Editing a nanobody against a DUF2283 domain-containing protein

The starting design is a nanobody (VHH) with this sequence: QVQLQESGGGLVQPGGSLRLSCAASGTDDPYNPMGWYRQAPGKERELVASISNDDDTDYAESVEGRFTISRDNVKNTLYLQMNSLKPEDTAMYYCRDLQTLSWGQGTQVTVSS

Its target is a DUF2283 domain-containing protein from Actinomycetota, or possibly one domain of it: MSLRAGPYTFNHVTYDGPSDVLYAAIASPGAAAERRPTPEAHVLRFDSRGRFAGIILVSPREQLEREGGVFISLPDGSRARVQGFDRLLGDTNEY

Co-folded model of the target and the binder:
């Protein structure tokens, strides 16, 4: 159960279906010290040392349906497709 | 503080090969996602190859099949093997730690007859 965007693999993923919010972290879940919004209305999370730690996808199911994919601007400003969200939805609810 | 030092650049003829190295020091985690970028004169810096925190690799379409990113976790060194070099590959090449967002100082690669 992981997601990938660009060079980042998020090994700790939690999806709240009712709110349509996905939390993904590179390492173990933990308190982030800083959050930065993205143009796609998602969130980048950084730890207390300023290291990129994870993402929060806001309404990724809605974006997938509307745009055909889930996209996020990474810390370097590049836009990436989030890979693996479709598979996560398929595992939880297909019908 | 992560510090990155690139080496291995140089002048090479088309069709030749080079191997770039990036020595990393001051890192807490030898498995941080890393990338090689390049900047040609008059162009923006672009991602050429990356290696994820799970060792998955990805490449720009223009170099796929010719370039190989790898690393040695014992030496904390990132590599870029560049084969079948073309004049279009001429650029300053930079390594980057993608979790700390630190840059190296760059190494020049020039592919010319």
């Amino acid at each position: 159960m992981s997601l990938r965007a660009g060079p980042y693999t998020f090994n700790h993923v939690t999806y709240d279906g009712p709110s349509d919010v996905l939390y993904a972290a590179i390492a173990s879940p933990g308190a982030a010290a800083e959050r930065r919004p993205t143009p796609e209305a998602h969130v980048l999370r950084f730890d207390s040392r300023g290291r990129f730690a994870g993402i929060i996808l806001v309404s990724p199911r809605e974006q997938l349906e509307r745009e055909g994919g889930v996209f996020i601007s990474l810390p370097d400003g590049s836009r990436a497709r989030v890979q693996g969200f479709d598979r996560l939805l398929g595992d939880t609810n297909e019908y | 503080q992560v510090q990155l030092q690139e080496s291995g650049g140089g002048l090479v003829q088309p069709g030749g090969s080079l191997r770039l190295s990036c020595a990393a020091s001051g890192t807490d985690d030898p498995y941080n996602p890393m990338g090689w970028y390049r900047q040609a004169p008059g162009k923006e810096r672009e991602l050429v190859a990356s290696i994820s925190n799970d060792d998955d690799t990805d490449y720009a379409e223009s170099v796929e099949g010719r370039f190989t990113i790898s690393r040695d976790n014992v030496k904390n060194t990132l590599y870029l093997q560049m084969n079948s070099l073309k004049p279009e590959d001429t650029a300053m090449y930079y390594c980057r730690d993608l979790q700390t967002l630190s840059w190296g100082q760059g190494t020049q690669v020039t592919v010319s007859s």

All structures and effects here come from computer predictions of the interface, and none is confirmed by experiment. Residues are numbered sequentially along each chain, not by an antibody scheme.

The nanobody starts with all three CDR loops on the target. In CDR1, D28 forms salt bridges with target R49 and R51, and P33 rests on target Y8. CDR2 meets the target's strands, with N53, D54 and D56 reaching target T9, N11 and R4. In CDR3, L98 lies against target P7 and Y8, while Q99, T100 and L101 meet target loop residues F52, R51 and P75. Every edit is to the binder, and each variant is built from and compared with the best design so far.

1. Binder L98 lies against target P7 and Y8, and its backbone hydrogen-bonds to Y8. What does L98→F do? Prediction: It strengthens binding greatly and is carried forward. F98 keeps the same contacts, and its flat ring probably fits the proline and tyrosine rings better than leucine does. Nearby, binder D29 and N32 engage target R51 and binder P33 reaches target P7, although binder Q99 loses its backbone-to-backbone hydrogen bond with target F52.

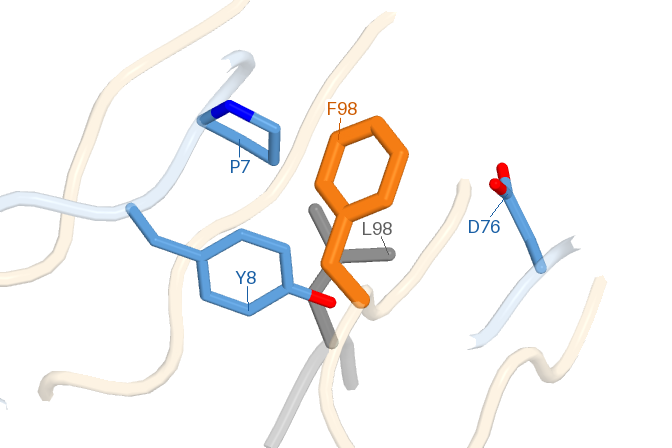
L98→F is shown with the old side chain in gray, the new one in orange and target P7, Y8 and D76 in blue. These views use one predicted model apiece and draw its polar contacts as dashes; the text goes by what most predictions agree on, which may be fewer bonds.

2. Binder D55 has no stable contact, D56 bonds to target R4 and T9, F98 covers target P7 and Y8, and Q99 touches target R51 and F52. How does D55→G/D56→I/F98→L/Q99→L fare? Prediction: It ranks about the same and is not kept. G55 stays free, I56 leans on target R4, L98 retains the contacts of F98, and L99 lies against target Y8 and F52, pairing backbones with F52. Since leucine at 98 is much poorer in the starting design, the other edits probably compensate as a group.

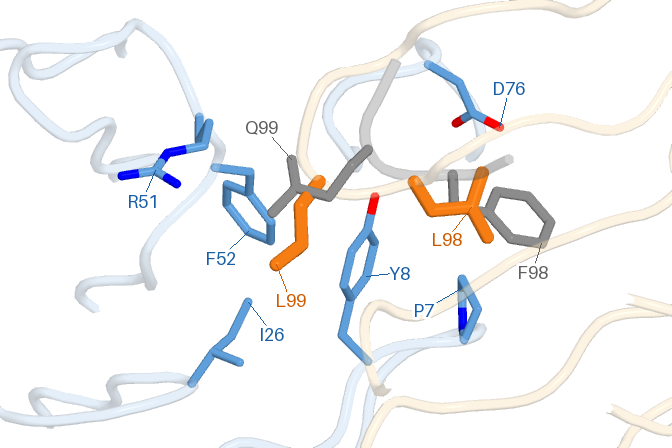
Q99→L and F98→L are shown with target P7, Y8, R51 and F52.

3. Binder P33 and F98 share target P7 and Y8, D56 bonds to target R4 and T9, and R96 forms a salt bridge with target D76. What follows from P33→I/D56→T/R96→N/F98→I? Prediction: The variant is expected to bind far worse. It cannot be placed reliably on the target, so its contacts are unknown. Losing ring packing and charge pairing together is a plausible cause, but no single edit can be blamed.

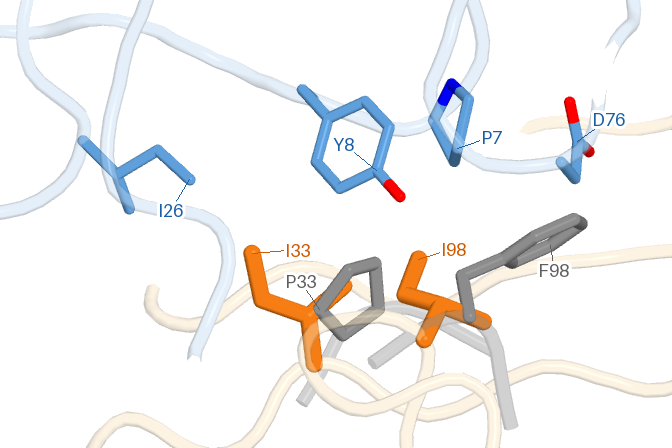
F98→I and P33→I appear beside target P7, Y8, I26 and D76.

4. Binder D29 pairs with target R51, N53 hydrogen-bonds to the backbone of target T9, D56 bonds to target R4 and T9, and F98 covers target P7 and Y8. What is the effect of D29→A/N53→I/D56→Y/F98→S? Prediction: The set ranks far worse, and no dependable binding arrangement emerges. Serine probably leaves the space of the phenyl ring unfilled, though the removal of polar groups elsewhere could matter as well.

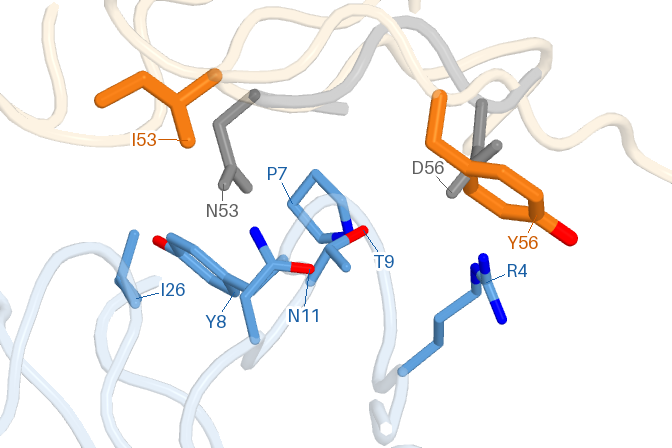
D56→Y and N53→I are drawn with target R4, P7, Y8, T9 and N11.

5. Binder R96 forms a salt bridge with target D76. What happens with R96→Y? Prediction: The edit is expected to weaken binding, so R96 stays. Y96 only grazes D76, which gains a hydrogen bond from binder Y37 but loses its contact with binder L101. Binder S52 and D56 also lose their hydrogen bonds to target T9. A neutral ring seems a poor substitute for a positive charge beside this aspartate.

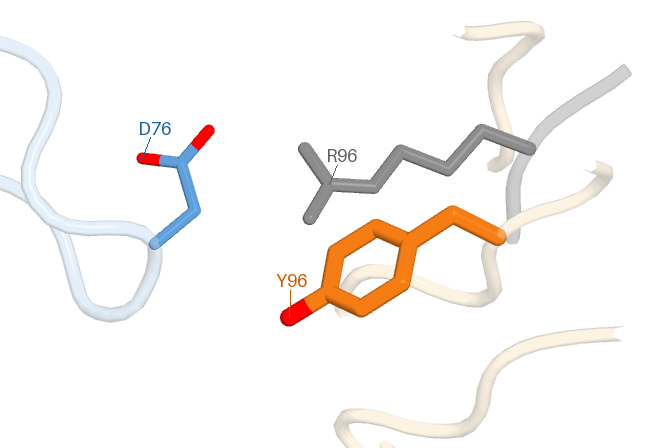
R96→Y is shown next to target D76.

6. Binder L101 rests against target D76. How does L101→W compare? Prediction: It ranks far worse. W101 hydrogen-bonds to target Y8 and touches target F46, F52, P75 and D76, while binder D56 loses its bond to target T9 and binder Q99 leaves target R51. The wider contact does not explain the drop. Fitting in the bulky indole may disturb the rest of the interface.

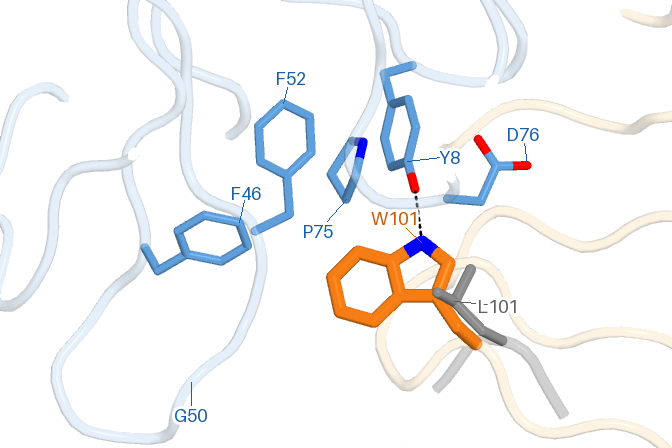
L101→W appears among target Y8, F46, F52, P75 and D76.

7. Binder D29, N32 and Q99 all touch target R51, Q99 also bonds to the backbone of target F52, and D56 bonds to target R4 and T9. What comes of D29→F/N32→P/D56→I/Q99→L? Prediction: This variant is expected to bind far better, and all four edits are carried forward. F29 lies on target A27, I56 leans on target R4, L99 pairs backbones with target F52, and P32 has no stable partner. Binder T100 and L101 gain contacts with target R51 and P75, respectively. Better seating of CDR3 or a stiffer CDR1 may contribute, but this comparison cannot separate them.

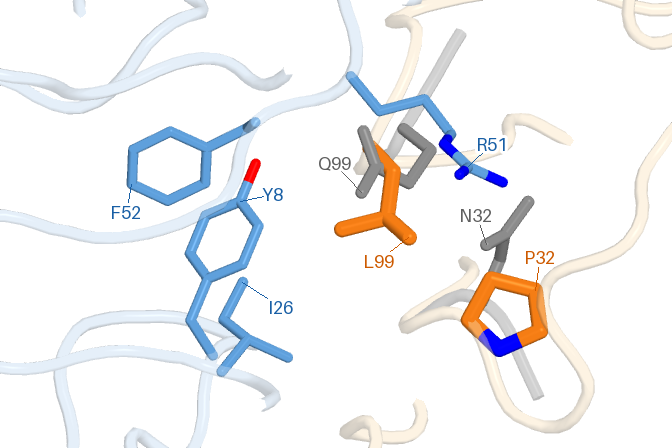
Q99→L and N32→P are shown with target Y8, I26, R51 and F52.

8. Binder P30 in CDR1 has no lasting contact with the target. What does P30→G change? Prediction: The edit is harmless but brings no gain, so P30 stays. G30 finds no partner either. Because glycine is much more flexible than proline, the result suggests that the interface does not rely on rigidity at this point in the loop.

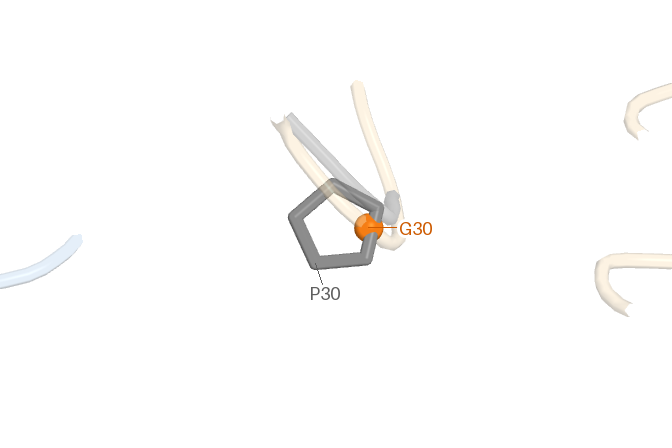
P30→G is shown with no target residue close enough to draw.

9. Binder I56 leans on target R4. Where does I56→L rank? Prediction: It ranks about level with the best design so far, which keeps I56. L56 touches the same arginine. Either isomer can offer a nonpolar surface to arginine's long side chain, and the position of the branch appears unimportant.

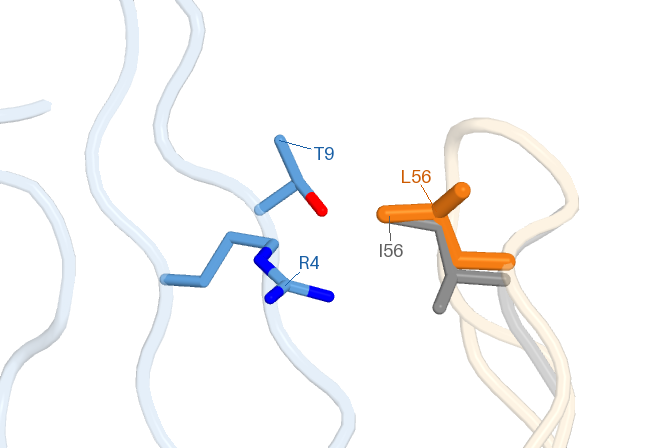
I56→L is drawn beside target R4 and T9.

10. Binder D54 in CDR2 sits against target T9. What is the result of D54→G? Prediction: Modelled binding is essentially unchanged, and D54 stays. With no side chain, G54 hardly reaches T9, which suggests that the aspartate's contact contributes little.

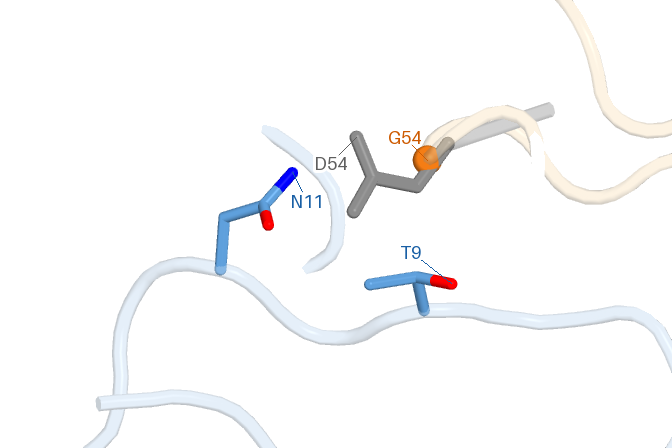
D54→G is shown with target T9 and N11.

11. Binder P33 sits against target P7 and Y8. How does the design respond to P33→F? Prediction: The edit is very harmful, and the variant has no trustworthy placement on the target. Compact proline probably fits a spot that binder F98 already partly fills, leaving too little room for another phenyl ring. Its constraint on the CDR1 backbone may matter too.

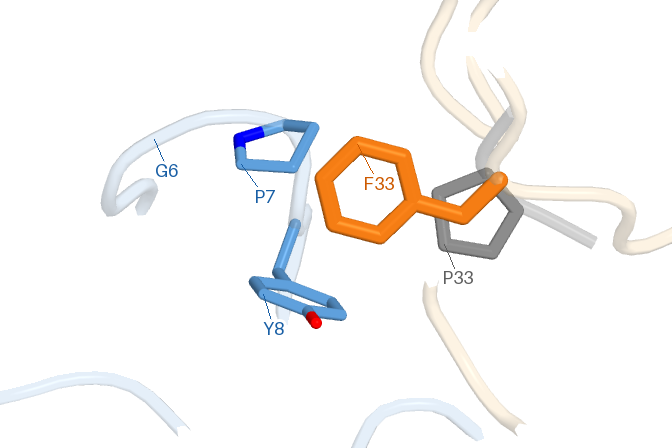
P33→F is laid onto the earlier design's pose, with target G6, P7 and Y8.

12. Binder D28 forms salt bridges with target R49 and R51. What does D28→E do? Prediction: The variant is expected to bind worse. E28 keeps the salt bridges, while binder F29 gains contact with target I26 and binder L99 with target Y8, so the contacts do not account for the loss. The longer, more flexible side chain may hold the same charge in a less favorable geometry.

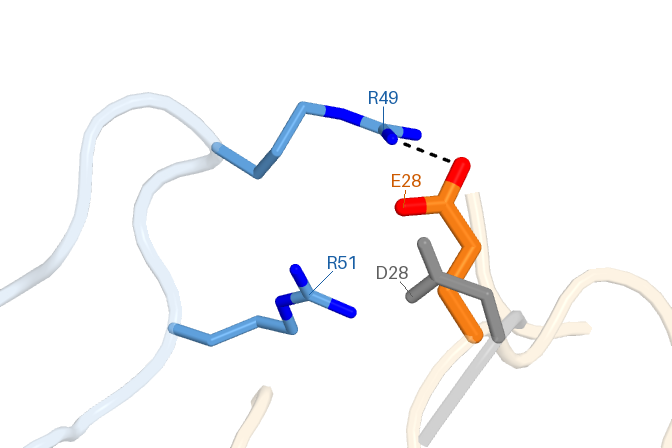
D28→E appears with target R49 and R51.

13. Binder D28 pairs with target R49 and R51, I56 touches target R4, L99 bonds to the backbone of target F52, and L101 rests on target P75 and D76. How does D28→R/I56→L/L99→Y/L101→V fare? Prediction: It ranks far worse, and its position on the target is uncertain. Repulsion between R28 and the target arginines is a reasonable suspect. I56→L is harmless alone, but the effects of the other three edits cannot be told apart.

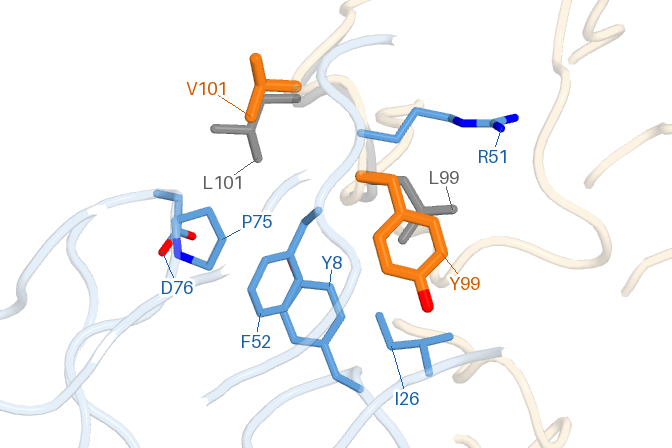
L99→Y and L101→V are laid onto the earlier design's pose, with target Y8, R51, F52, P75 and D76.

14. Binder F98 covers target P7 and Y8, with a backbone hydrogen bond to Y8. What follows from F98→H? Prediction: Modelled binding weakens sharply. H98 keeps those contacts, but binder P33 loses touch with target P7. Histidine is aromatic yet smaller and more polar, so this patch seems to need the size and hydrophobicity of the phenyl ring as well as its flatness.

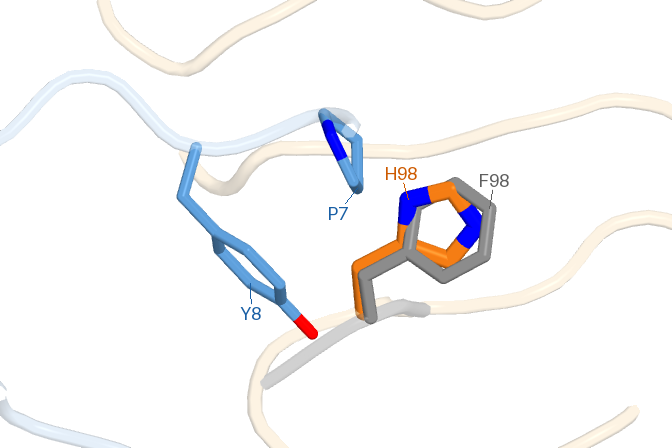
F98→H is shown against target P7 and Y8.

15. Binder F29 lies on target A27. What happens when F29→D restores the starting residue? Prediction: The rank hardly moves, and F29 is retained. D29 has no stable contact, and its earlier salt bridge with target R51 does not return. The large gain in variant 7 therefore probably owes little to F29.

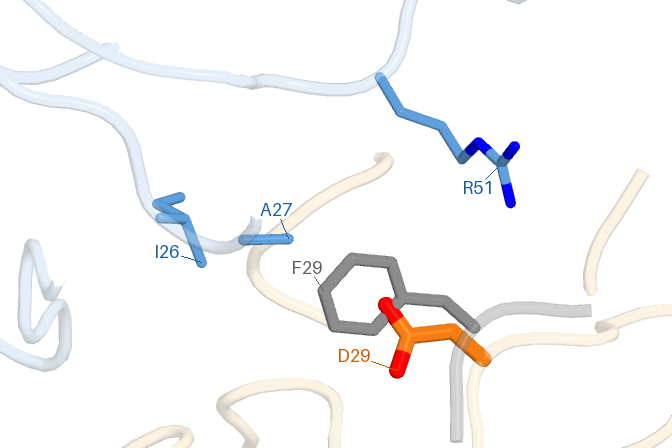
F29→D is drawn with target I26, A27 and R51.

16. Binder D54 sits against target T9. What is the effect of D54→Y? Prediction: This variant is expected to bind far worse. Y54 touches target N11 as well as T9, so lost contact is not the explanation. Since glycine is tolerated here, the trouble is more likely the bulk of tyrosine against the target strand than the missing negative charge.

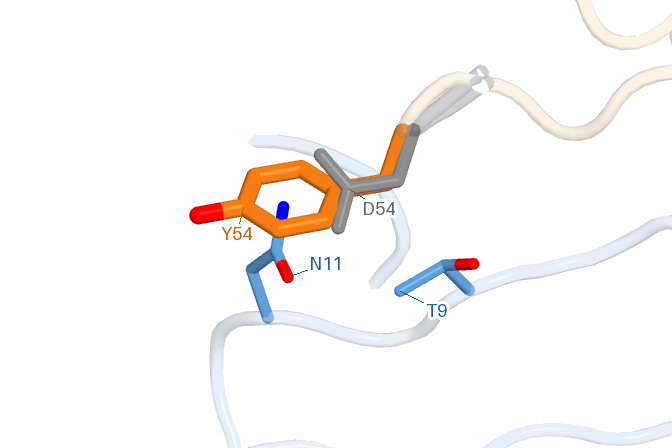
D54→Y appears beside target T9 and N11.

17. Binder Y31 in CDR1 makes no consistent contact with the target. How does Y31→N compare? Prediction: The edit is helpful, and this variant becomes the best design so far. N31 has no regular partner either, so the contacts leave the gain unexplained. A small polar residue might suit the shape of the loop better.

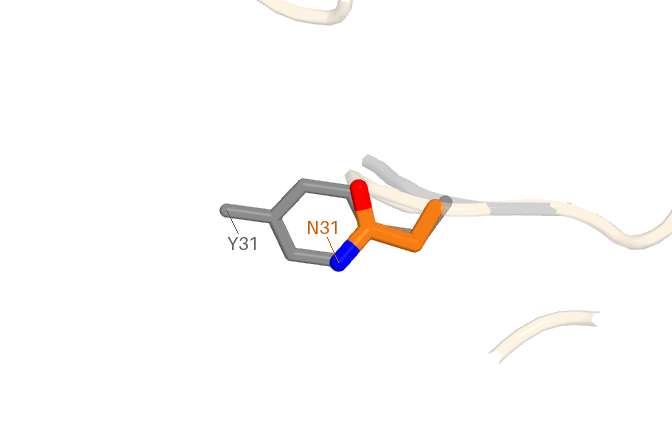
Y31→N is shown with no target residue near enough to draw.

18. Binder F98 lies over target P7 and Y8 and bonds to Y8 through its backbone. Where does F98→V rank? Prediction: It ranks far worse, and F98 stays. V98 keeps the same partners and also touches target D76. A short, branched side chain probably covers P7 and Y8 less fully, so hydrophobicity alone seems insufficient.

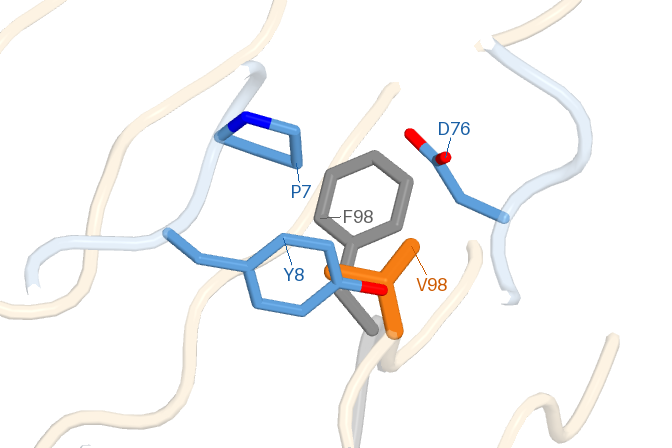
F98→V is drawn with target P7, Y8 and D76.

The best design overall is variant 17, which carries D29→F/Y31→N/N32→P/D56→I/L98→F/Q99→L. It is predicted to bind far better than the starting design, and its interface is modelled with confidence.

Its sequence is: QVQLQESGGGLVQPGGSLRLSCAASGTDFPNPPMGWYRQAPGKERELVASISNDDITDYAESVEGRFTISRDNVKNTLYLQMNSLKPEDTAMYYCRDFLTLSWGQGTQVTVSS

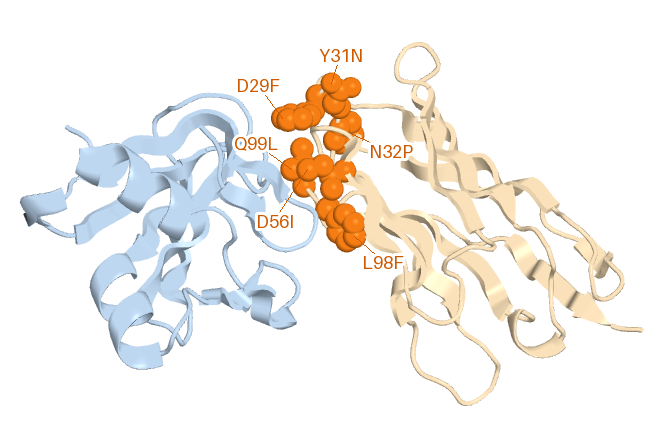
The whole final complex is shown with the target in pale blue, the binder in pale orange and the side chains that differ from the start as orange spheres.

The predictions most clearly favor a close nonpolar fit over target P7 and Y8, supplied by phenylalanine at binder position 98 and proline at 33. Leucine, histidine and valine at 98 each rank far below phenylalanine when nothing else changes. Opposite target R49 and R51, the predictions favor aspartate at binder 28 over the longer glutamate. Arginine is preferred to tyrosine at binder 96, although its salt bridge with target D76 is not among the final contacts.

Around this core, the favored design hydrogen-bonds to the target backbone, from binder N53 to target T9 and from binder L99 to target F52. It also sets binder T100 against target R51. Medium-sized aliphatic side chains suit binder 56, where isoleucine or leucine meets target R4, and binder 101, where leucine meets target P75 and D76. Binder P32, I56 and L99 are supported only as a group, whereas N31 helps on its own. Binder positions 29 and 30 tolerate the alternatives tried, and 54 tolerates glycine.

The predictions argue against large aromatic side chains at binder 33, 54 and 101, against smaller or more polar residues at 98 and, less certainly, against a positive charge at 28. They favor a side chain that fits its site over one that merely touches more of the target.